# Reading a Nanobody Interface on the Campylobacter corcagiensis Ribonuclease P Protein Component

Target, the ribonuclease P protein component of Campylobacter corcagiensis, numbered from its first residue: MGGLVEFSPVKSQEFSIVYEKAKKWHCDPAVVYYLASSDNKFGVIASKKIGNAVKRNRAKRVVRAAFLELKDRLKPGIYVIITRANINDMEFSSVVKSLKWSFKRLEAEK

Starting nanobody, numbered the same way: EVQLVESGGGLVQAGGSLRLSCVASGITISDDIMAWYRQPPGNERDWVATIFDGNTYYADSVKGRFTVSRDNAKNTLYLQMNSLEPEDTATYYCWDIDDDIWGQGTLVTVSS

In silico complex, binder last:
Amino acid sequence: MGGLVEFSPVKSQEFSIVYEKAKKWHCDPAVVYYLASSDNKFGVIASKKIGNAVKRNRAKRVVRAAFLELKDRLKPGIYVIITRANINDMEFSSVVKSLKWSFKRLEAEK
Amino acid sequence: EVQLVESGGGLVQAGGSLRLSCVASGITISDDIMAWYRQPPGNERDWVATIFDGNTYYADSVKGRFTVSRDNAKNTLYLQMNSLEPEDTATYYCWDIDDDIWGQGTLVTVSS
């Protein structure tokens, strides 16, 4: 039943809750935050260190695509993924594998 | 070599103020997502503040009293700490989230 779970955007004021209370994991393309919640929320952040706006938007699209592949395996909650510059040099399949591993380490997989 | 070096810690009486600095060398932090954490004696590191794209975020315990900022010309992250309380006693660390680099910390002791 892929694609049936919906995630809404993380709102600006919710980032403080995530930074304070979420579990976090560092992987090659990203830092992944997970906070267990009955609400399903997803946000992706790319710092200016990634590069110009084109590179940042591309990095965000890669993370969103990888999240969409994995989301139906995930527990409910608030997910924030901060992209790292390494993502620019990674194949998409490697990004998916890294995020999947991170979700496993965060105990976010069903 | 890449380093983050915190300074500005010390002993201060309750109600006082301190400004912490985190100077980066070997990297430029102007575009990075940066954070302050603190580790009270005998406890785990707690999140204090994050600065991202000109936006700032604070733990509830410090909101209204602490201000994170940076000076890109000096490659330096700041934490202005006002109305200090004994519960603010901790070693304060800066963290470059993009590069996953931590400073060595600076001790802040707030006496009553």

All structures and binding effects described here are computed predictions; none has been measured.

## CDR2, positions 57 and 50

Tyr57 sits in CDR2, the second of the nanobody's three binding loops. The starting nanobody is the first template, and the modelling cannot place it reliably on the target, so no contact can be assigned to Tyr57. The mutation is Tyr57 to Leu, which trades an aromatic ring for a smaller greasy side chain. Would swapping the template for this variant improve our hit against the target?

No, the prediction is a setback, and the starting design stays the template. Leu57 has no dependable placement either, so the contacts cannot explain the result.

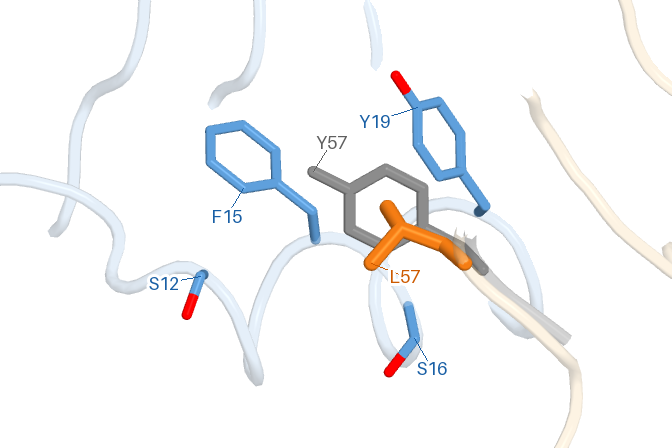
Close-up of Tyr57 to Leu, old side chain gray and new one orange, with the target's Ser12, Phe15, Ser16 and Tyr19 in blue. Here and below, any dashes link polar atoms that lie close in one sampled model; a bond that most other predictions lack is treated as absent in the text.

Thr50, also in CDR2, has no trustworthy contacts in this template. The mutation Thr50 to Ala removes its hydroxyl and leaves a very small side chain. True or false: this would boost the binder's affinity for the target?

False; predicted affinity goes down, and the template is unchanged. Again neither version is placed reliably, so the model offers no structural reason.

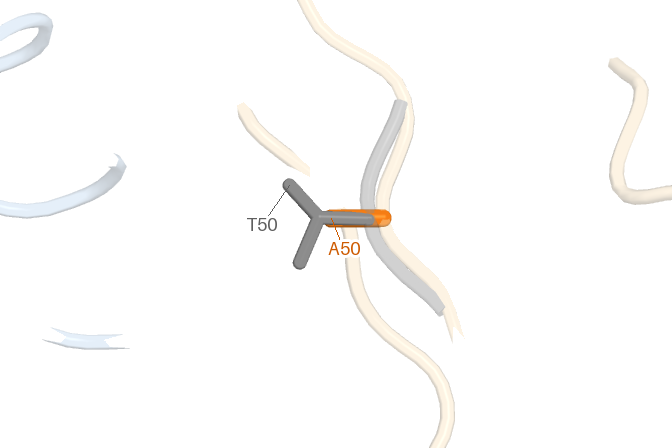
Close-up of Thr50 to Ala, with the old binder laid onto the new pose and no target residue close enough to be drawn.

## CDR3, positions 98 and 100

Asp98 lies in CDR3, the third loop, and it too starts without a reliable contact. The mutation Asp98 to Leu replaces a negative charge with a greasy side chain. Will it let the binder engage the target more strongly?

Yes, much more strongly, according to the prediction, and this variant becomes the new template. The model now settles on a definite pose. Leu98 rests against the target's Lys49 and Ile82, while its backbone hydrogen-bonds to the target's Arg84. A likely reason is that a nonpolar side chain suits Ile82 and the carbon chain of Lys49.

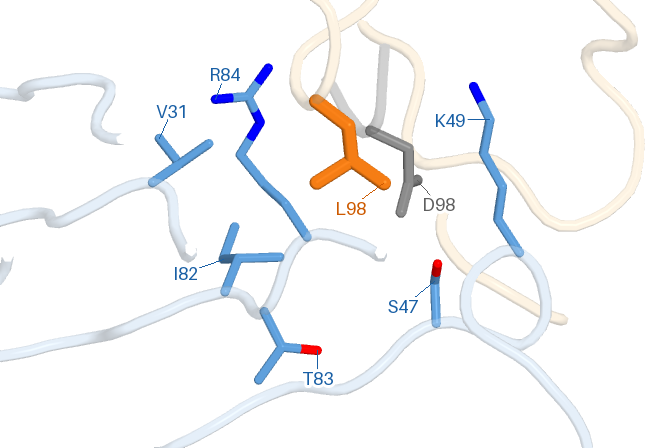
Close-up of Asp98 to Leu, with the target's Val31, Ser47, Lys49, Ile82, Thr83 and Arg84.

With a pose in hand, old contacts can be read. Asp100, further along CDR3, sits against the target's His26. The mutation Asp100 to Thr keeps a polar side chain but drops the negative charge. Would it impair recognition of the target?

It would, and severely, by the prediction; the template stands. Thr100 leaves the model without a dependable pose, so no new contacts can be listed. The acid's charge may matter here, since His26 can carry a positive charge.

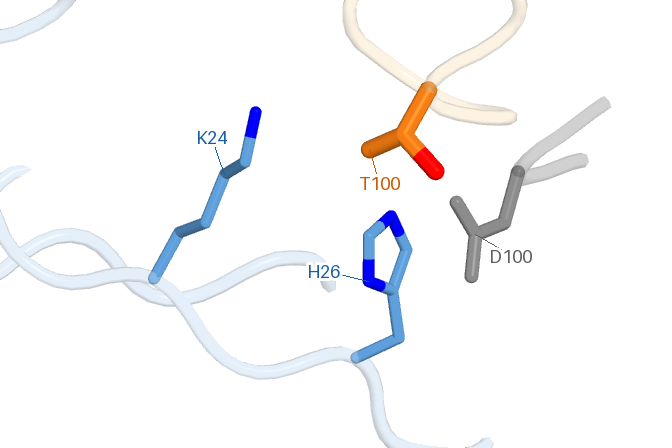
Close-up of Asp100 to Thr, with the target's Lys24 and His26.

## CDR2 and CDR1, positions 50, 32, 52 and 57

Back in CDR2, Thr50 can now be seen touching the target's Tyr19. The mutation Thr50 to Phe puts a large aromatic ring in its place. Where does this variant stand relative to the template in terms of binding the target?

Far behind it, the prediction says, so the template is kept. The pose is no longer reliable with Phe50. The ring is probably too bulky for the space that Thr50 fills.

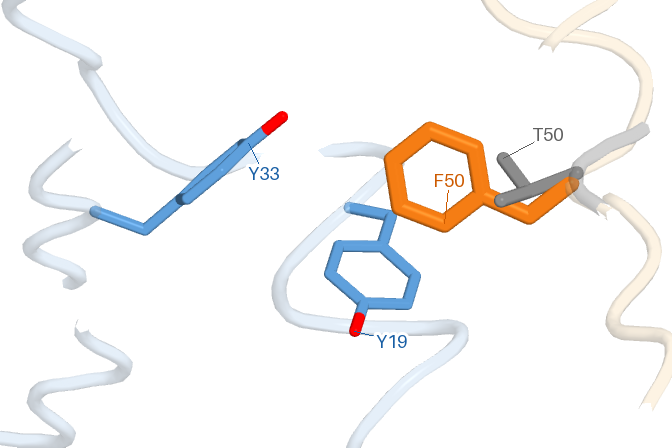
Close-up of Thr50 to Phe, with the target's Tyr19 and Tyr33.

In CDR1, the first loop, Asp32 forms a salt bridge with the target's Lys49. The mutation Asp32 to Gln gives a side chain that is still polar, but longer and uncharged. How does it look for binding?

Poor: predicted binding deteriorates sharply, and the template does not change. No trustworthy pose remains for Gln32. The plainest inference is that a neutral side chain cannot replace the charge pairing with Lys49.

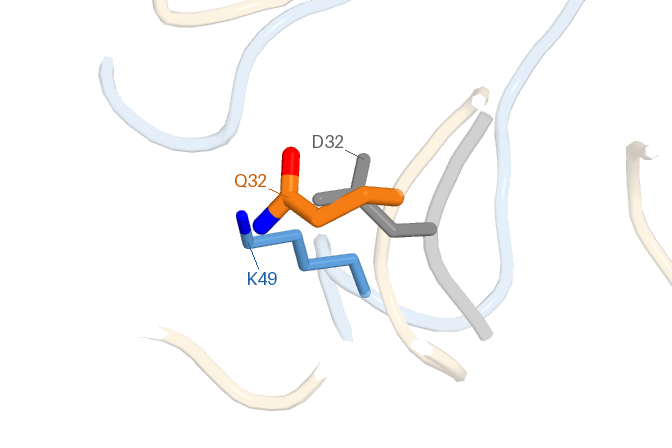
Close-up of Asp32 to Gln, the variant laid onto the earlier design's pose, with the target's Lys49.

Phe52, in CDR2, lies against the target's Ile45. The mutation Phe52 to Arg exchanges its ring for a long, positively charged side chain. Would we improve our hit by swapping the template for this variant?

Yes, the prediction is an improvement, and Arg52 is carried forward. It keeps the contact with Ile45 and adds a hydrogen bond to the target's Tyr19. Elsewhere, the binder loses a backbone hydrogen bond from Asp31 to Ser47 and the contact between Leu98 and Ile82. Arginine probably works because its carbon chain can stay near Ile45 while its polar end serves Tyr19.

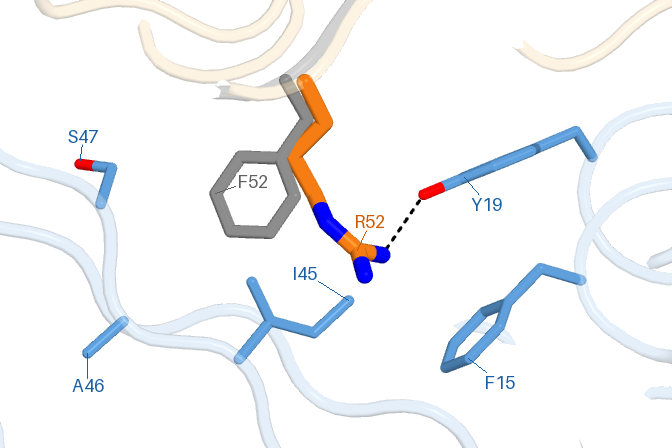
Close-up of Phe52 to Arg, with the target's Phe15, Tyr19, Ile45, Ala46 and Ser47.

Tyr57 can now be read as well: it nestles against the target's Phe15 and Tyr19. The mutation Tyr57 to Glu swaps the ring for an acid. Is it true that this would raise the binder's affinity?

False; affinity is predicted to fall a long way, and the template remains. The model finds no firm pose with Glu57. A charged, non-aromatic side chain is likely a poor partner for two aromatic residues.

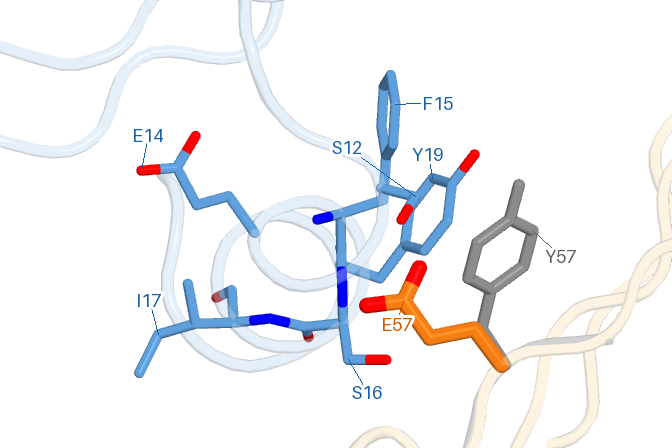
Close-up of Tyr57 to Glu, the variant laid onto the earlier design's pose, with the target's Ser12, Glu14, Phe15, Ser16, Ile17 and Tyr19.

## CDR3 position 100, then mutations across the loops

Asp100 still sits against the target's His26. This time the mutation is Asp100 to Ala, which removes both the charge and the polar group. Can the binder engage the target more strongly this way?

No, far less strongly, the prediction says, and the template is retained. The pose is lost, as it was with Thr100. Both replacements lack the acid's negative charge, which fits the idea that His26 favors it.

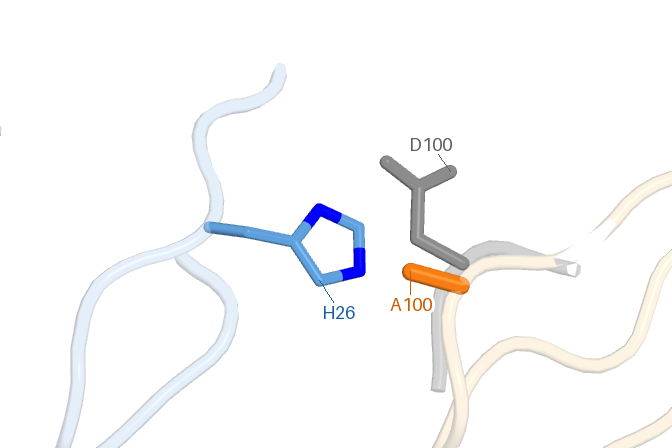
Close-up of Asp100 to Ala, the variant laid onto the earlier design's pose, with the target's His26.

The next variant combines three mutations: Asp32 to Asn, Tyr57 to Phe and Leu98 to Asp. In the template, Asp32 touches Lys49 and forms a salt bridge with it, Tyr57 lies against Phe15 and Tyr19, and Leu98 contacts Lys49 while its backbone hydrogen-bonds to Arg84. Would the combination impair recognition of the target?

Yes, recognition is predicted to be impaired, and none of the three is kept. Asn32 retains only a faint contact with Lys49. Phe57 holds on to both aromatic partners. Asp98 keeps the Leu98 contacts and adds a hydrogen bond to Ser47, while the binder's Asp53 now touches the target's Lys48. The lost salt bridge is a plausible cause, but the three mutations cannot be separated here.

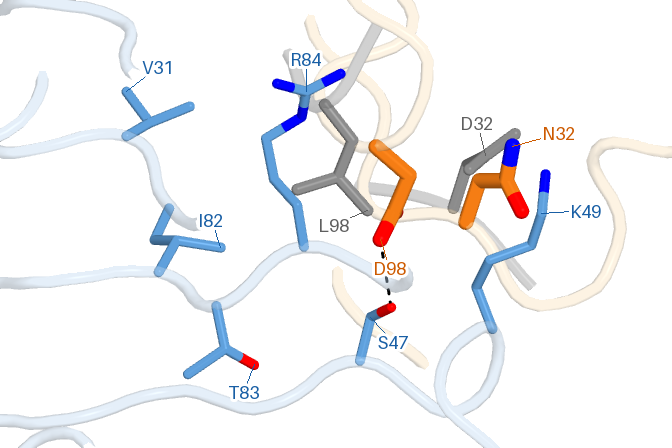
Close-up of Leu98 to Asp and Asp32 to Asn, with the target's Val31, Ser47, Lys49, Ile82, Thr83 and Arg84.

Another triple variant carries Asp32 to Arg, Ala59 to Thr and Asp99 to Ser. In the template, Asp32 and Asp99 both form salt bridges with the target's Lys49, and Ala59, in CDR2, only grazes the target's Glu20. Where does this one stand against the template?

Well behind it, by the prediction, so the template holds. No reliable pose survives. Arg32 would bring a positive charge towards Lys49, and Ser99 has no charge to offer it, so both changes could hurt, though their shares are unknown.

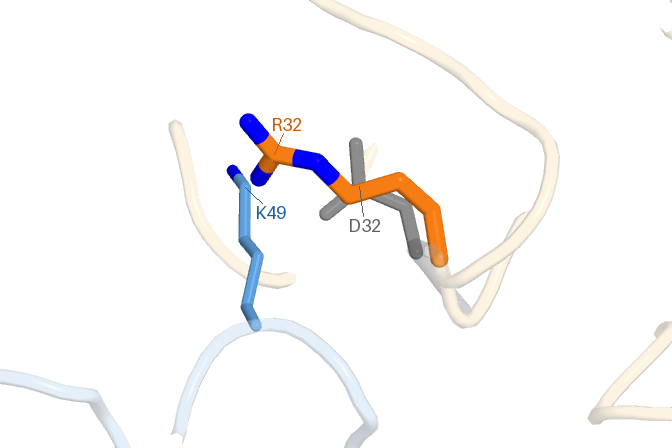
Close-up of Asp32 to Arg, the variant laid onto the earlier design's pose, with the target's Lys49.

## CDR1 and the turn of CDR2

Asp31, beside Asp32 in CDR1, rests against the target's Lys48. The mutation Asp31 to Ile introduces a branched, greasy side chain. How does that look for binding?

Poor, with a large predicted loss, and Asp31 stays in the template. The variant has no dependable pose. A bulky nonpolar side chain probably sits badly beside the neighboring lysines, Lys48 and Lys49.

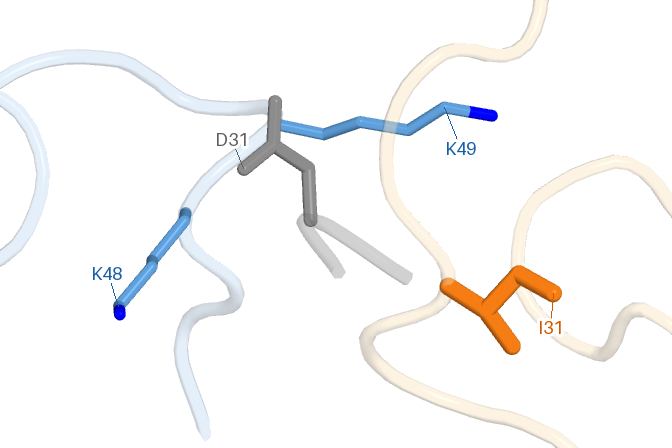
Close-up of Asp31 to Ile, the variant laid onto the earlier design's pose, with the target's Lys48 and Lys49.

Gly54, in CDR2, makes no lasting contact with the target. The mutation Gly54 to Asp adds a negatively charged side chain there. Would trading the template for this variant give us a better hit?

No, it is predicted to be a lateral change, and the template stays as it is. Asp54 makes no lasting contact either. Leu98 regains Ile82 while Asp32 loses its packing against Lys49. A position that doesn't reach the target would be expected to have little influence.

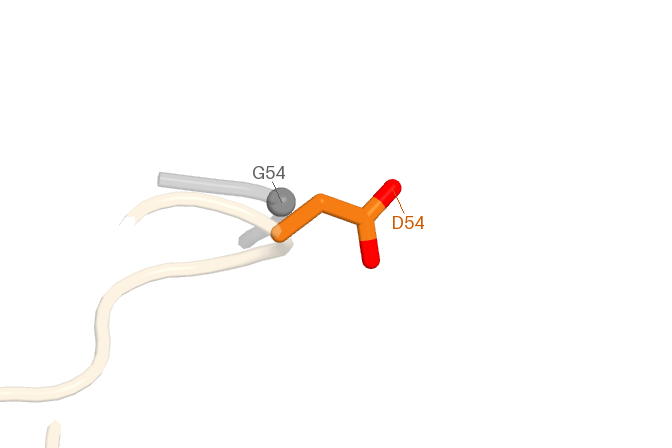
Close-up of Gly54 to Asp, with no target residue close enough to be drawn.

## CDR1 and CDR3 together, then position 31

Three mutations arrive at once: Ile33 to Val in CDR1, and Ile97 to Lys and Leu98 to Tyr in CDR3. In the template, Ile33 touches the target's Ser47 and Ile82. Ile97 lies against Val31, with its backbone hydrogen-bonded to His26, and Leu98 contacts Lys49 and bonds through its backbone to Arg84. True or false: the set would boost affinity?

False; affinity is predicted to drop heavily, and the template is untouched. The pose is no longer reliable. Lys97 would put a charge where a greasy side chain meets Val31, which may be costly, but nothing here isolates it from the other two.

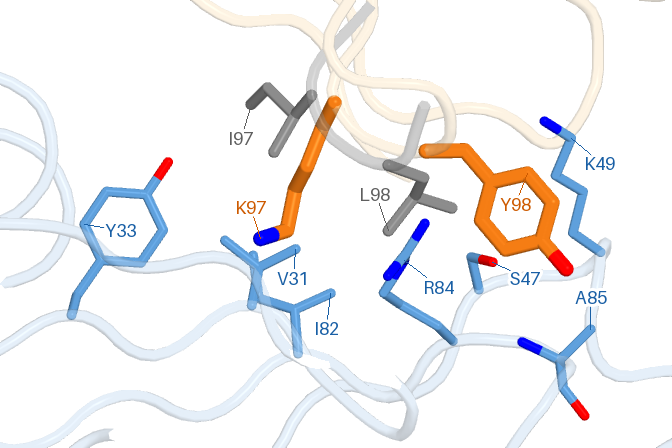
Close-up of Leu98 to Tyr and Ile97 to Lys, the variant laid onto the earlier design's pose, with the target's Val31, Tyr33, Ser47, Lys49, Ile82, Arg84 and Ala85.

Asp31 still rests against Lys48. The mutation Asp31 to Gly strips the side chain away altogether. Does the binder then engage the target more strongly?

Yes, more strongly, the prediction says, and Gly31 enters the template. The contact with Lys48 goes, and a backbone-to-backbone hydrogen bond with the target's Lys49 appears. With no side chain in the way, the two backbones may meet more easily.

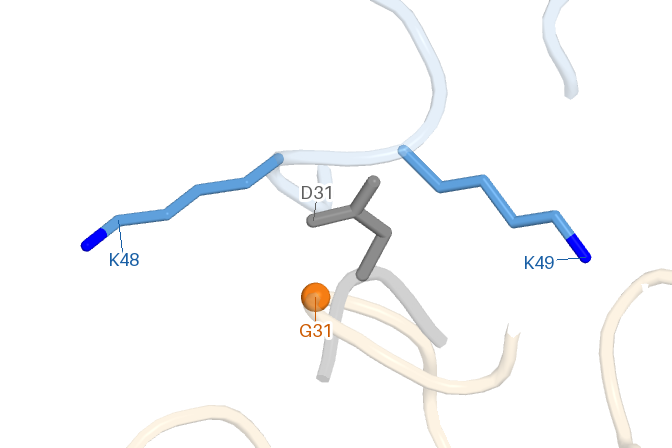
Close-up of Asp31 to Gly, with the target's Lys48 and Lys49.

## CDR2 position 52 and CDR1 position 32

Arg52 hydrogen-bonds to Tyr19 and lies along Ile45. The mutation Arg52 to Met keeps a long side chain but removes its charge and its hydrogen-bonding group. Would this impair recognition of the target?

Yes, impaired recognition is the prediction, and Arg52 stays. Met52 still touches Ile45 but loses the bond to Tyr19. The binder gains a backbone hydrogen bond from Gly31 to Ser47 and a contact between Asp53 and Lys48, which evidently do not make up the difference. The missing polar contact with Tyr19 is the likeliest reason.

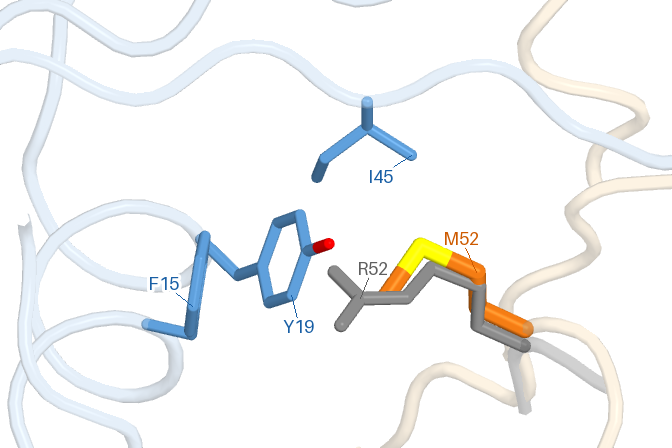
Close-up of Arg52 to Met, with the target's Phe15, Tyr19 and Ile45.

Asp32 still pairs with Lys49. The mutation Asp32 to Glu keeps the charge and lengthens the side chain by one carbon. Where does the variant stand relative to the template?

Behind it, the prediction says, so Asp32 is kept for now. Glu32 preserves both the salt bridge and the packing against Lys49, so the change shows up elsewhere. Asp53 gains Lys48 and Leu98 gains Ile82, but Leu98 leaves Lys49, Ile33 leaves Ser47, and a salt bridge from the binder's Asp96 to Lys49 disappears. That lost charge pair may outweigh the gains.

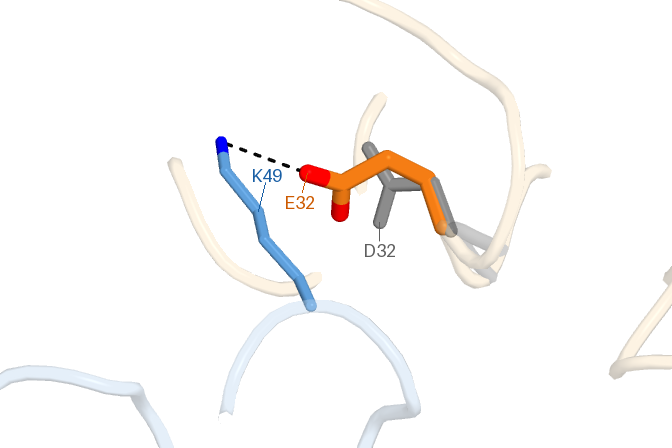
Close-up of Asp32 to Glu, with the target's Lys49.

## CDR1 and CDR3 together, then CDR2 position 57

This variant joins Gly31 to Asp, Asp32 to Glu and Ile97 to Met. In the template, Gly31 shares a backbone hydrogen bond with Lys49, Asp32 forms its salt bridge with the same lysine, and Ile97 lies against Val31 with its backbone bonded to His26. How does the trio look for binding?

Promising: binding is predicted to improve, and all three mutations move into the template. Met97 reaches Tyr19, Val31, Tyr33 and Ile82 and keeps the backbone bond to His26. Glu32 holds Lys49 as Asp32 did, and Asp31 makes only light contact with Ser47, Lys48 and Lys49. Ile33 loses Ser47 and Ile82, and the Asp96 salt bridge is gone. Methionine's wider nonpolar contact could account for the gain, but Ile97 to Met is never tried alone.

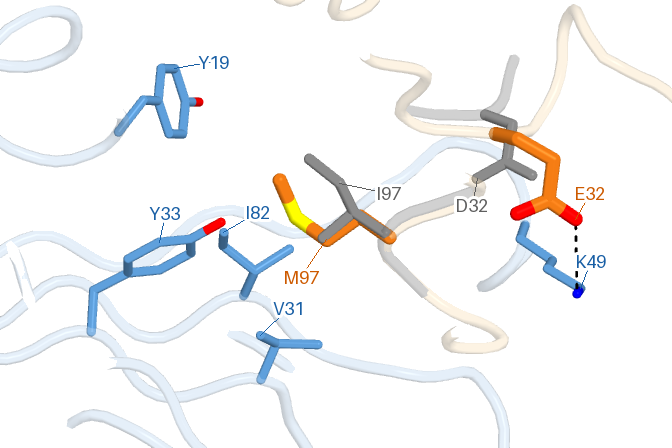
Close-up of Ile97 to Met and Asp32 to Glu, with the target's Tyr19, Val31, Tyr33, Lys49 and Ile82.

Tyr57 continues to sit against Phe15 and Tyr19. The mutation Tyr57 to Val leaves a small, greasy side chain without a ring. Would the swap improve our hit?

No, the prediction is a serious setback, and Tyr57 remains. No firm pose is found with Val57. Its small side chain probably cannot cover the two aromatic residues as a tyrosine ring does.

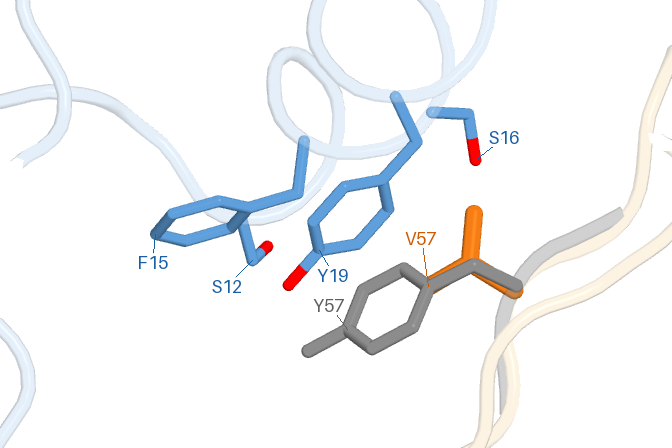
Close-up of Tyr57 to Val, the variant laid onto the earlier design's pose, with the target's Ser12, Phe15, Ser16 and Tyr19.

## The whole interface

The best design overall is the template that carries Glu32, Arg52, Met97 and Leu98, with position 31 back to its original Asp. It is predicted to be far better than the starting nanobody, and its modelled pose is a confident one.

Final design: EVQLVESGGGLVQAGGSLRLSCVASGITISDEIMAWYRQPPGNERDWVATIRDGNTYYADSVKGRFTVSRDNAKNTLYLQMNSLEPEDTATYYCWDMLDDIWGQGTLVTVSS

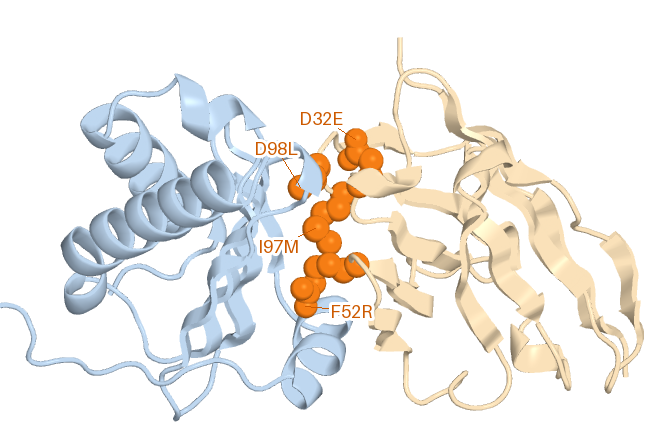
The whole final complex, target pale blue and binder pale orange, with the side chains that differ from the start as orange spheres.

## What this target wants from a binder

The predictions favor an acid facing the target's Lys49. At position 32, the neutral Gln is heavily penalized, and variants containing Asn or Arg also fall back. Asp and Glu both make the salt bridge, but Glu does worse alone and appears in the best design only alongside other mutations. Asp99 also pairs with Lys49, though it is tested only within a losing trio. Asp100, beside His26, tolerates neither Thr nor Ala, so an acid is favored there too.

Around Tyr19 and Phe15, the predictions favor an aromatic side chain at position 57. Glu and Val fail badly, and Leu does worse even in the unplaced starting design. Phe keeps the contacts, but only in a variant that loses overall. Thr50 appears to suit its place near Tyr19, since Phe is far worse and Ala is worse in the starting design. At position 52, the favored side chain is long and can also hydrogen-bond: Arg beats both Phe and Met.

In CDR3, Leu98 brings the largest clear gain, and the variants that replace it with Asp or Tyr both lose, though other mutations accompany them. Position 97 seems to want a nonpolar side chain facing Val31 and its neighbors. Met is present in the best design and Lys in a failed one, but neither is tested alone. Trp47 and Trp95 also touch the target in the final model, Trp47 at Ser16, Tyr19 and Glu20, and Trp95 at Lys24 and His26, but neither is ever varied.

Position 31 calls for more caution. Gly improves on Asp in one template, yet Asp returns in the best design as part of a trio; only the bulky Ile is clearly disfavored. Position 54 makes no lasting contact, and changing it matters little.

Overall, the predictions advise against removing the acids that face Lys49 and His26, placing an acid or a small side chain against the Phe15 and Tyr19 pair, or crowding position 50 with a large ring.